The target is a DUF1987 domain-containing protein from Bacteroidota, or possibly one domain of it, and the binder is a 63-residue minibinder with a helix and three strands.

Target sequence: MSRFHLASTDKTPEVLFDTEKGMLRIEGCSIHENAEGFFRPLIEQAEAYAKQPARITTVWIGLSYFNSSSSKYLLDLLKVMDEIHLSGAGQVEMEWHHASDDLDMEEAGADYRSLLEMPVRLVGDAKA

Starting binder: NPERFTYRISVRVRDLSGRVLESDQFLLPDVTLDEADRRAAELVRERQRPGVRVRSLVPVIGN

The two are predicted to dock like this:
Amino acid sequence: MSRFHLASTDKTPEVLFDTEKGMLRIEGCSIHENAEGFFRPLIEQAEAYAKQPARITTVWIGLSYFNSSSSKYLLDLLKVMDEIHLSGAGQVEMEWHHASDDLDMEEAGADYRSLLEMPVRLVGDAKA
Amino acid sequence: NPERFTYRISVRVRDLSGRVLESDQFLLPDVTLDEADRRAAELVRERQRPGVRVRSLVPVIGN
């Protein structure tokens, strides 16, 4: 599959993973109690992608909220993407999008940035 | 044996207009996810009162 798409729900974000274009986009809210079940198939897709990644991969994260379980599994996913960058198999860059007045989400983005070697840009978006 | 990480718990108390009344951060080194969740729930409960909205965010910040 060159494209993997999950529509958002009231408890899970929208996901688009386009392996031919090298794009991973996660947008919405991640509060489902079974974060492992939500993230596991995405992590598996990322692990398969890592074997033949695009030359440049863009990771776009825009979460309005996430629970603690999502925090851990999101890190697992981002570490798979980070390894593509670290190994030199491709270039990976991440944008972390947050509402400009959401200091908690901005700090969360900075936390992930400190744990990753790939470049991470924190982007404050105006309220819609 | 569940894996242990370092988490940060950010807790904010806002009034109904959205004004921040309280803002606290807590570092939880070497805890499981369940322990971090329980601690975050305690911190939220301690701050619950009429006329406020209390929220926490629990990012992982280390292994």
């Amino acid at each position: 599959m060159s494209r993997f798409h999950l529509a958002s729900t009231d408890k899970t974000p929208e996901v688009l993973f386009d392996t031919e274009k090298g794009m991973l986009r996660i947008e919405g809210c991640s509060i489902h109690e079974n974060a492992e079940g939500f993230f596991r198939p995405l992590i598996e897709q990322a692990e398969a992608y890592a074997k033949q990644p695009a030359r440049i991969t863009t990771v776009w994260i825009g979460l309005s909220y996430f629970n603690s379980s999502s925090s851990k599994y999101l890190l697992d996913l981002l570490k798979v993407m980070d390894e593509i960058h670290l190994s030199g198999a491709g270039q990976v860059e991440m944008e972390w999008h947050h509402a400009s007045d959401d200091l908690d989400m901005e700090e969360a983005g900075a936390d992930y940035r400190s744990l990753l070697e790939m470049p991470v840009r924190l982007v404050g978006d105006a309220k819609a | 044996n569940p894996e242990r990480f370092t988490y940060r718990i950010s807790v904010r108390v806002r009034d109904l207009s959205g004004r921040v009344l309280e803002s606290d951060q807590f570092l939880l080194p070497d805890v499981t996810l369940d322990e971090a969740d329980r601690r975050a729930a305690e911190l939220v409960r301690e701050r619950q009162r009429p006329g406020v909205r209390v929220r926490s965010l629990v990012p992982v910040i280390g292994n």

The site spans two stretches of loop and helix on the target. One runs from Ser64 to Leu75 and includes aromatic residues and serines, while the other, from Asp102 to Leu115, mixes acidic and hydrophobic side chains. Throughout, residues numbered up to 63 are the binder's, and those from 64 upward are the target's.

The structures are computed rather than measured, so read every effect on binding as a prediction. The starting binder, which has no reliable placement on the target, serves as the current lead until a mutant outranks it.

What does Leu57Gly/Pro59Val do in the third strand?

It ranks worse than the start. Glycine removes a hydrophobic side chain and tends to destabilize strands, which may matter here, but neither design docks convincingly enough for contacts to explain the result.

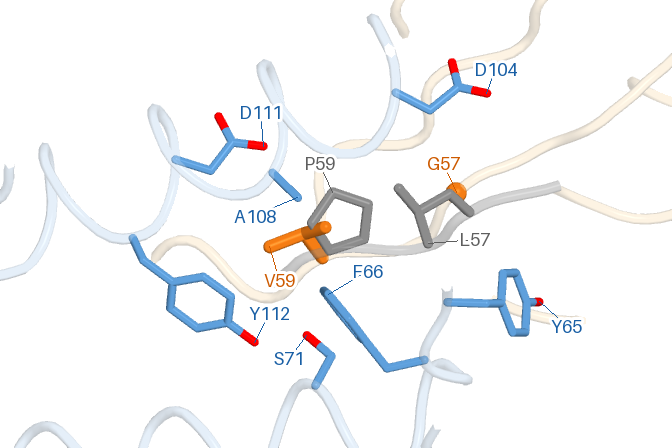
Leu57Gly/Pro59Val near target Tyr65, Phe66 and Tyr112, with old side chains in gray, new ones in orange and target residues in blue. The close-ups each come from a single predicted structure, whose polar contacts are dashed; a bond that most other predictions lack is treated as absent in the text.

How does Asn1Gly/Pro29Leu compare?

Predicted binding is essentially unchanged. The mutations trim the first residue and replace a proline in the second strand, and the binder's position on the target remains uncertain.

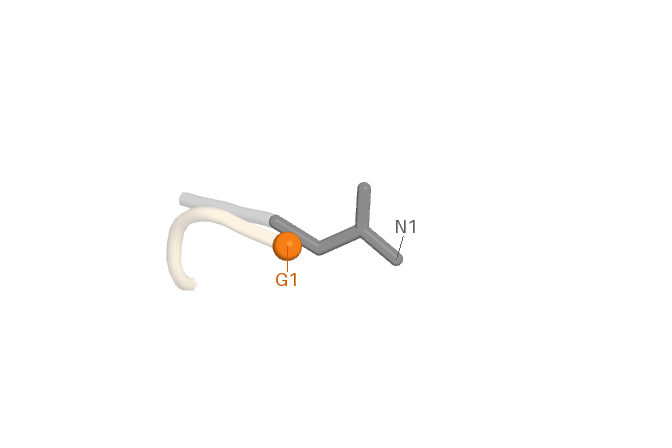
Asn1Gly, with no target residue near enough to draw.

What happens with Glu3Tyr/Phe5Tyr/Arg12Phe?

This mutant ranks worse. Aromatic rings replace charges in the opening loop and first strand, and position 5 gains a hydroxyl. With no dependable binding mode before or after, the cause is unclear.

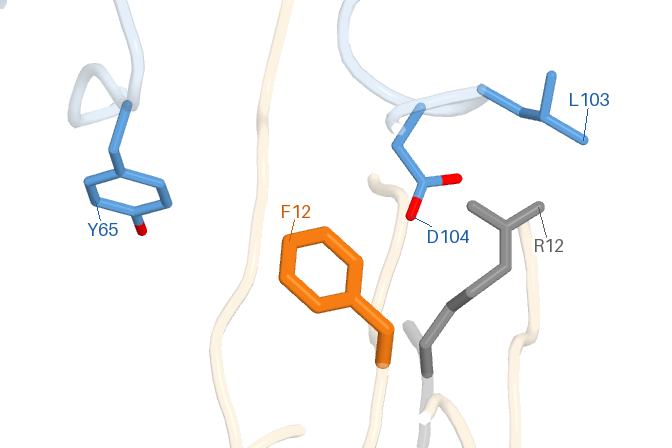
Arg12Phe beside target Tyr65, Leu103 and Asp104.

And with Glu3Trp/Arg12Tyr/Asp37Leu?

These mutations are also expected to hurt. They exchange charged residues for aromatic or aliphatic ones in the opening loop, first strand and helix. The added hydrophobic surface does not settle the binder onto the target, and the start remains the current lead.

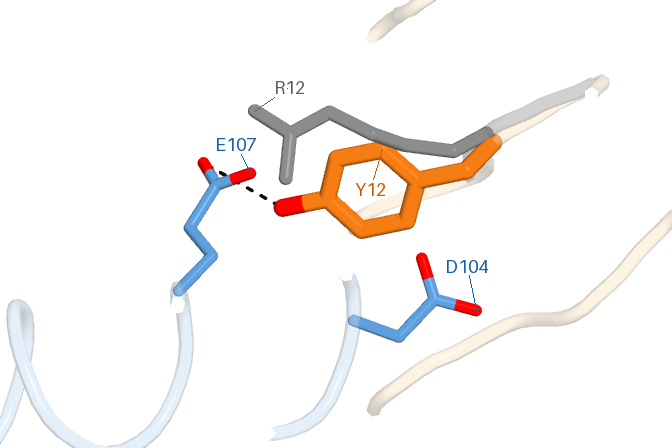
Arg12Tyr near target Asp104 and Glu107, with the old binder overlaid on the new pose.

What is the effect of Arg14Tyr alone?

Predicted binding is greatly improved, and this mutant becomes the current lead. The binder now takes up a defined position, with Ser10 hydrogen-bonding to target Asp104 and Leu57 resting against Tyr65, Phe66, Asp104 and Met105. Yet Tyr14 itself, in the first strand, only grazes Asp104. Its contact does not account for so large a gain, which may be indirect.

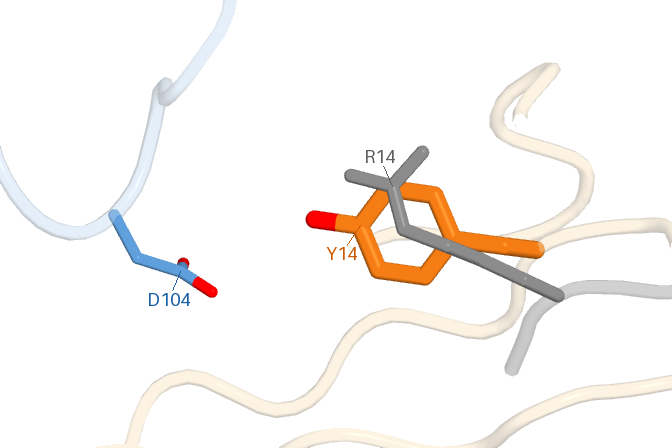
Arg14Tyr next to target Asp104.

Where does Ser10His/Pro29Arg/Leu57Met/Pro59Met rank?

It ranks better and is carried forward as the current lead. In the third strand, Pro59 only brushed the target, whereas Met59 nestles against Phe66, Ala108 and Tyr112, a hydrophobic patch that suits a long, flexible side chain. Met57 keeps leucine's contacts with Tyr65, Phe66 and Met105. In the first strand, His10 gives up serine's bond to Asp104 and hydrogen-bonds to Glu107 and Asp111. Position 29 stays out of the interface.

Elsewhere, Arg55 comes to rest on Asp104 and Ile61 on Leu115. Arg8 loses its salt bridge to Glu107, Arg12 its packing on Asp104, and Val58 its backbone bond to Ser71. Met59 and His10 are plausible contributors, though neither is tested alone.

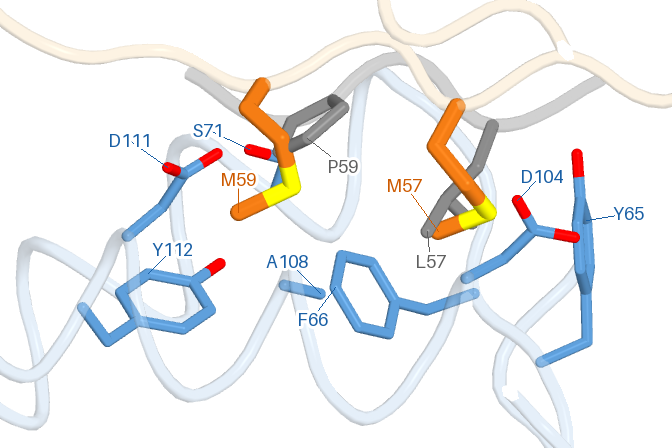
Leu57Met/Pro59Met with target Tyr65, Phe66, Ala108 and Tyr112.

What comes of His10Lys/Arg12Phe/Asp37Thr/Val60Trp?

Predicted binding is sharply reduced, and the binder no longer has a reliable placement. In the current lead, His10 bonds to Glu107 and Asp111, Arg12 forms salt bridges with Asp104 and Glu107, and Asp37 in the helix bonds to Ser68. Val60 lies against Lys72 and Leu75, with its backbone bonded to Ser71. Phenylalanine cannot pair with acids, and tryptophan may crowd the strand's edge, but any of the mutations could share the blame.

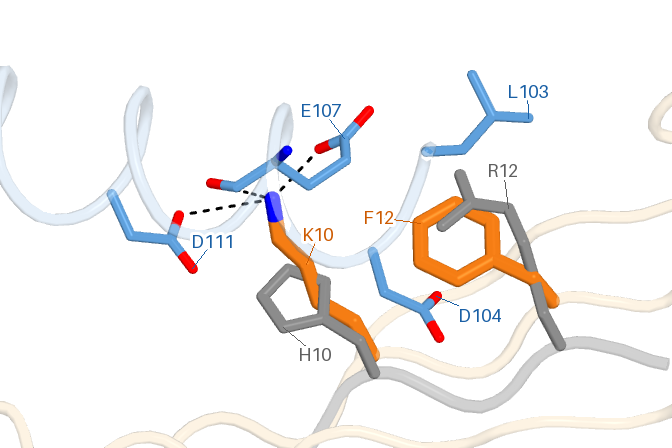
His10Lys/Arg12Phe near target Leu103, Asp104, Glu107 and Asp111.

How does Arg8Ile/Gln25Glu/Met57Gln/Met59Pro fare?

It ranks far worse, with no dependable binding mode. Glutamine puts a polar group where Met57 met hydrophobic residues, and proline lacks the reach of Met59 toward Ala108 and Tyr112. Losing both methionines is a likely cause. However, the mutant also removes Arg8's salt bridge to Asp111 and puts an acid at position 25, which had lightly touched the acidic Glu107.

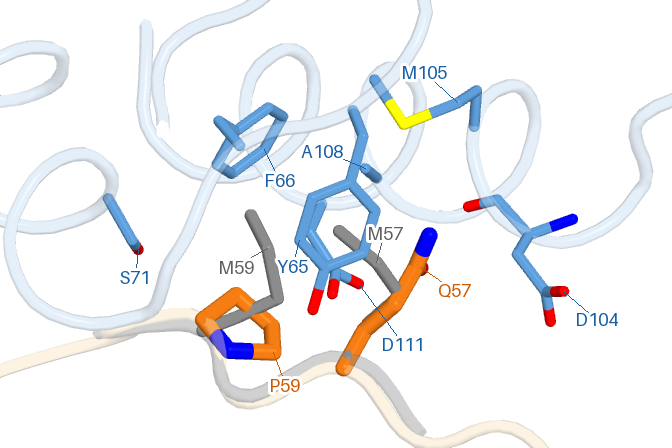
Met57Gln/Met59Pro overlaid on the earlier design's pose, near target Tyr65, Phe66, Met105 and Ala108.

What about Met57Phe on its own?

The mutation is expected to hurt. Phenylalanine keeps the contacts with Tyr65, Phe66 and Met105 and even reaches Ala108. But Tyr14 loses its hydrogen bond to Asp104, while Arg55 loses its salt bridge to Asp102 and its packing on Asp104. The rigid ring may shift the binder enough to disturb these polar neighbors.

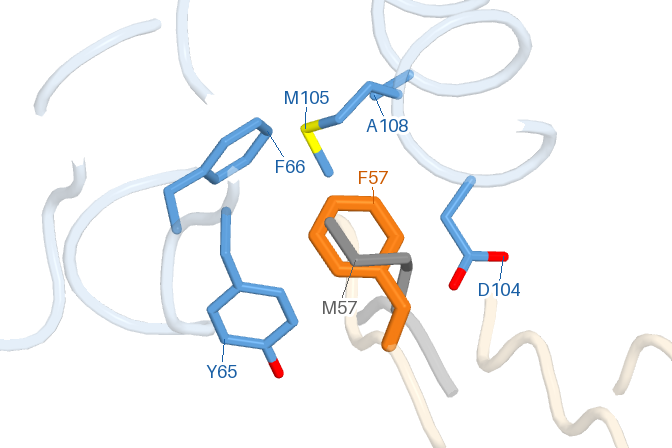
Met57Phe among target Tyr65, Phe66, Met105 and Ala108.

What follows from Phe5Glu/Arg8Asn/Leu33Asn/Val60Gln?

Predicted binding is reduced. Phe5 lay against Lys72, and glutamate makes no lasting contact despite having the opposite charge to lysine. Asn8 turns the salt bridge with Asp111 into a hydrogen bond. In the helix, Asn33 bonds to Ser68 and Ser69, where leucine packed. Gln60 keeps the backbone bond to Ser71 and touches Lys72, but loses Leu75. Taken together, the polar replacements seem not to repay the lost hydrophobic packing.

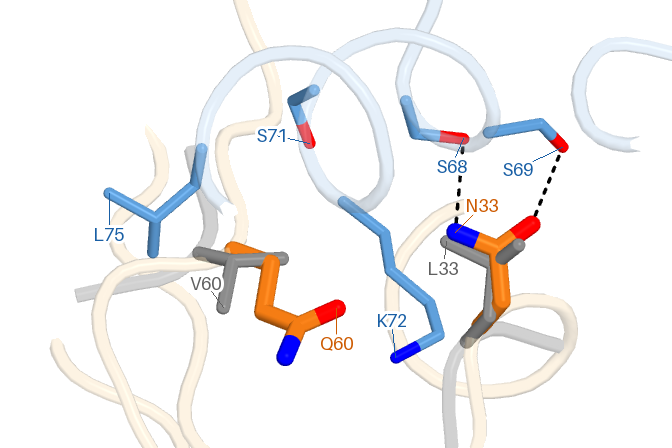
Leu33Asn/Val60Gln with target Ser68, Ser69, Ser71, Lys72 and Leu75.

How does Glu3Lys/Phe5Trp/Arg55His perform?

It ranks worse than the current lead. Lys3 loses glutamate's faint contact with Lys72, while Trp5 leans on that residue as phenylalanine did. The clearest difference is in the third strand, where Arg55 made salt bridges with Asp102 and Asp104. Histidine, shorter and mostly neutral, still packs against and hydrogen-bonds to Asp104 but misses Asp102. The lost charge pairing probably contributes, though it is not isolated.

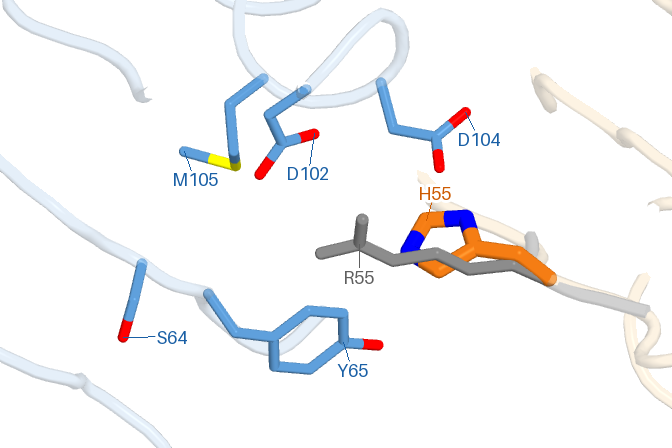
Arg55His beside target Asp102 and Asp104.

What is the result of Arg8Thr/Arg55Asn/Met57Arg/Met59His?

This mutant is expected to hurt binding badly, and its position on the target becomes uncertain. It removes arginines that paired with Asp111, Asp102 and Asp104, and puts charged or polar side chains where the methionines packed around Phe66. The collapse may reflect losing charge pairing and hydrophobic fit at once.

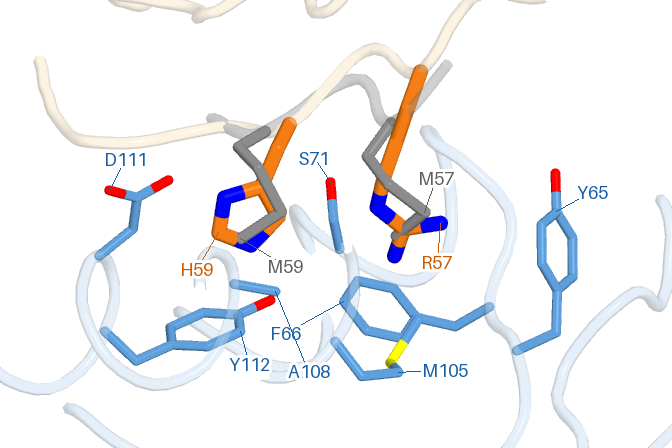
Met57Arg/Met59His near target Tyr65, Phe66, Met105, Ala108 and Tyr112.

Where does Arg8Ile/Tyr14Arg/Gln48Leu/Met57Leu land?

It ranks about level with the current lead, which is kept. Ile8 gives up the salt bridge and only skims Asp111, while Arg14 replaces tyrosine's hydrogen bond to Asp104 with a salt bridge. Leu57 covers the same residues as methionine, and position 48, in a loop, stays clear of the target. Gains and losses could be canceling. Still, Tyr14, which mattered so much in the starting binder, appears dispensable in this combination.

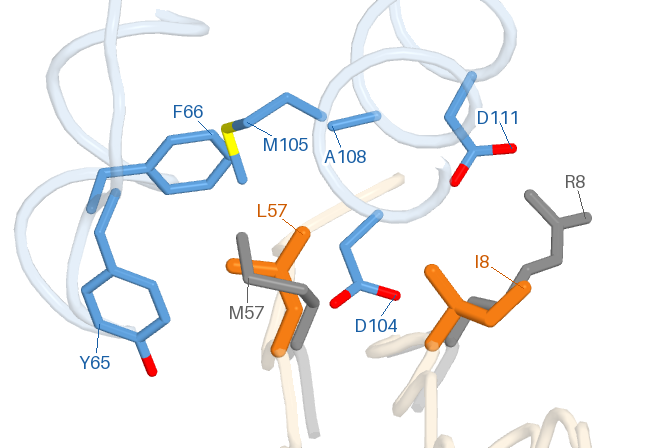
Arg8Ile/Met57Leu with target Tyr65, Phe66, Met105 and Asp111.

What does Arg8Ile/Asp24Arg do?

Predicted binding is improved, making this the current lead. The contacts do not explain why: Ile8 again trades a salt bridge for a glancing touch on Asp111, and position 24, in the second strand, has no stable target contact before or after. An effect on the binder's own sheet is possible. The salt bridge from Arg8, at least, seems unnecessary.

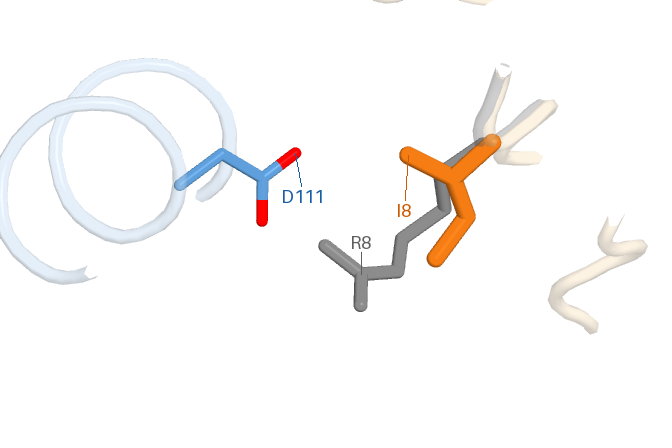
Arg8Ile next to target Asp111.

How does Tyr7Val/Ser23Gln/Ser56Ala compare?

It ranks far better and takes over as the current lead. The mutations, one in each strand, change little directly. Position 7 stays off the target, Gln23 gains a slight contact with Glu107, and Ala56 brushes Tyr65 as serine did. Meanwhile, Arg12 gains a hydrogen bond to the backbone of Leu103. The sheet may be sitting more favorably, but the contacts leave the size of the gain unexplained, and no single mutation can be credited.

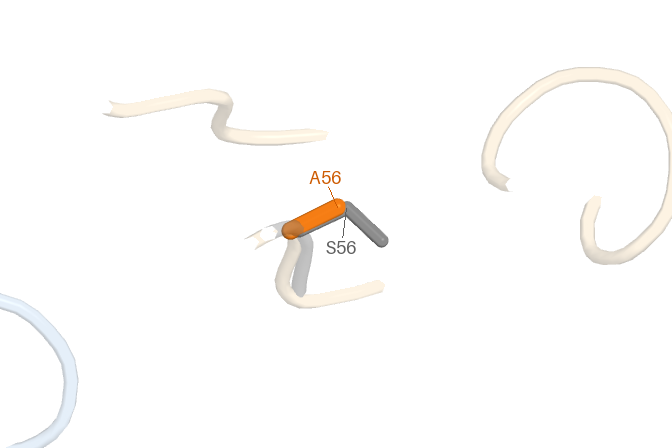
Ser56Ala, with no target residue close enough to be shown.

What happens with Leu33Phe?

Predicted binding is about unchanged, so leucine stays. From the helix, phenylalanine keeps the packing on Ser68 and Ser69 and extends to Lys72 and Tyr73. There appears to be room for a ring here, but touching more of the target brings no clear benefit.

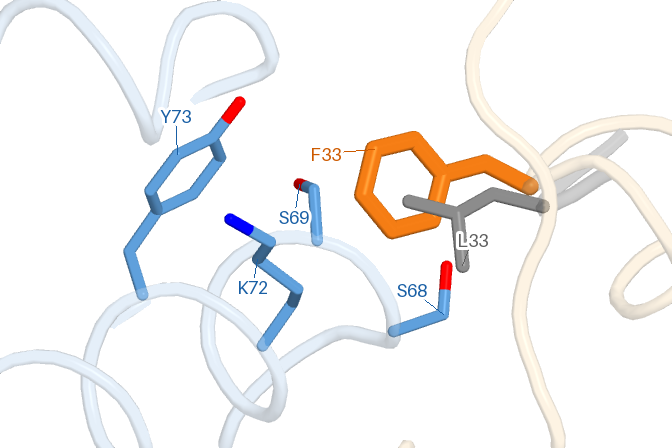
Leu33Phe against target Ser68, Ser69, Lys72 and Tyr73.

Which design ranks best overall?

The best carries Tyr7Val/Arg8Ile/Ser10His/Arg14Tyr/Ser23Gln/Asp24Arg/Pro29Arg/Ser56Ala/Leu57Met/Pro59Met. It ranks far better than the start, and its interface is predicted with confidence.

Final binder: NPERFTVIIHVRVYDLSGRVLEQRQFLLRDVTLDEADRRAAELVRERQRPGVRVRAMVMVIGN

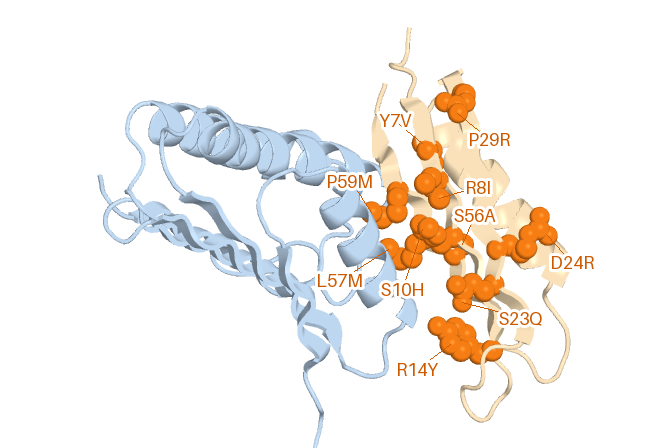
The whole final complex, with the target in pale blue, the binder in pale orange and side chains that differ from the start as orange spheres.

What does this target want from a binder?

The predictions favor a hydrophobic third strand laid along the site. Position 57 suits methionine or leucine against Tyr65, Phe66 and Met105, and position 59 suits methionine against Phe66, Ala108 and Tyr112. The backbones of Val58 and Val60 bond to Ser71, and Ile61 covers Leu115. Alongside, the favored designs keep hydrophobic side chains at position 5, against Lys72, and position 33, against Ser68 and Ser69, with Asp37 bonded to Ser68.

The acidic stretch is best met by positive charges and hydrogen-bond donors: Arg55 for Asp102 and Asp104, Arg12 for Asp104 and Glu107, His10 for Glu107 and Asp111, and Tyr14 for Asp104. Not every salt bridge is needed, as Ile8 shows, and mutations with little target contact can also matter.

The predictions disfavor phenylalanine at position 57. With less certainty, since these mutations come only in groups, they also argue against polar or charged residues at 57 and 59, proline at 59, glutamine or tryptophan at 60, and replacing Arg12 or Arg55.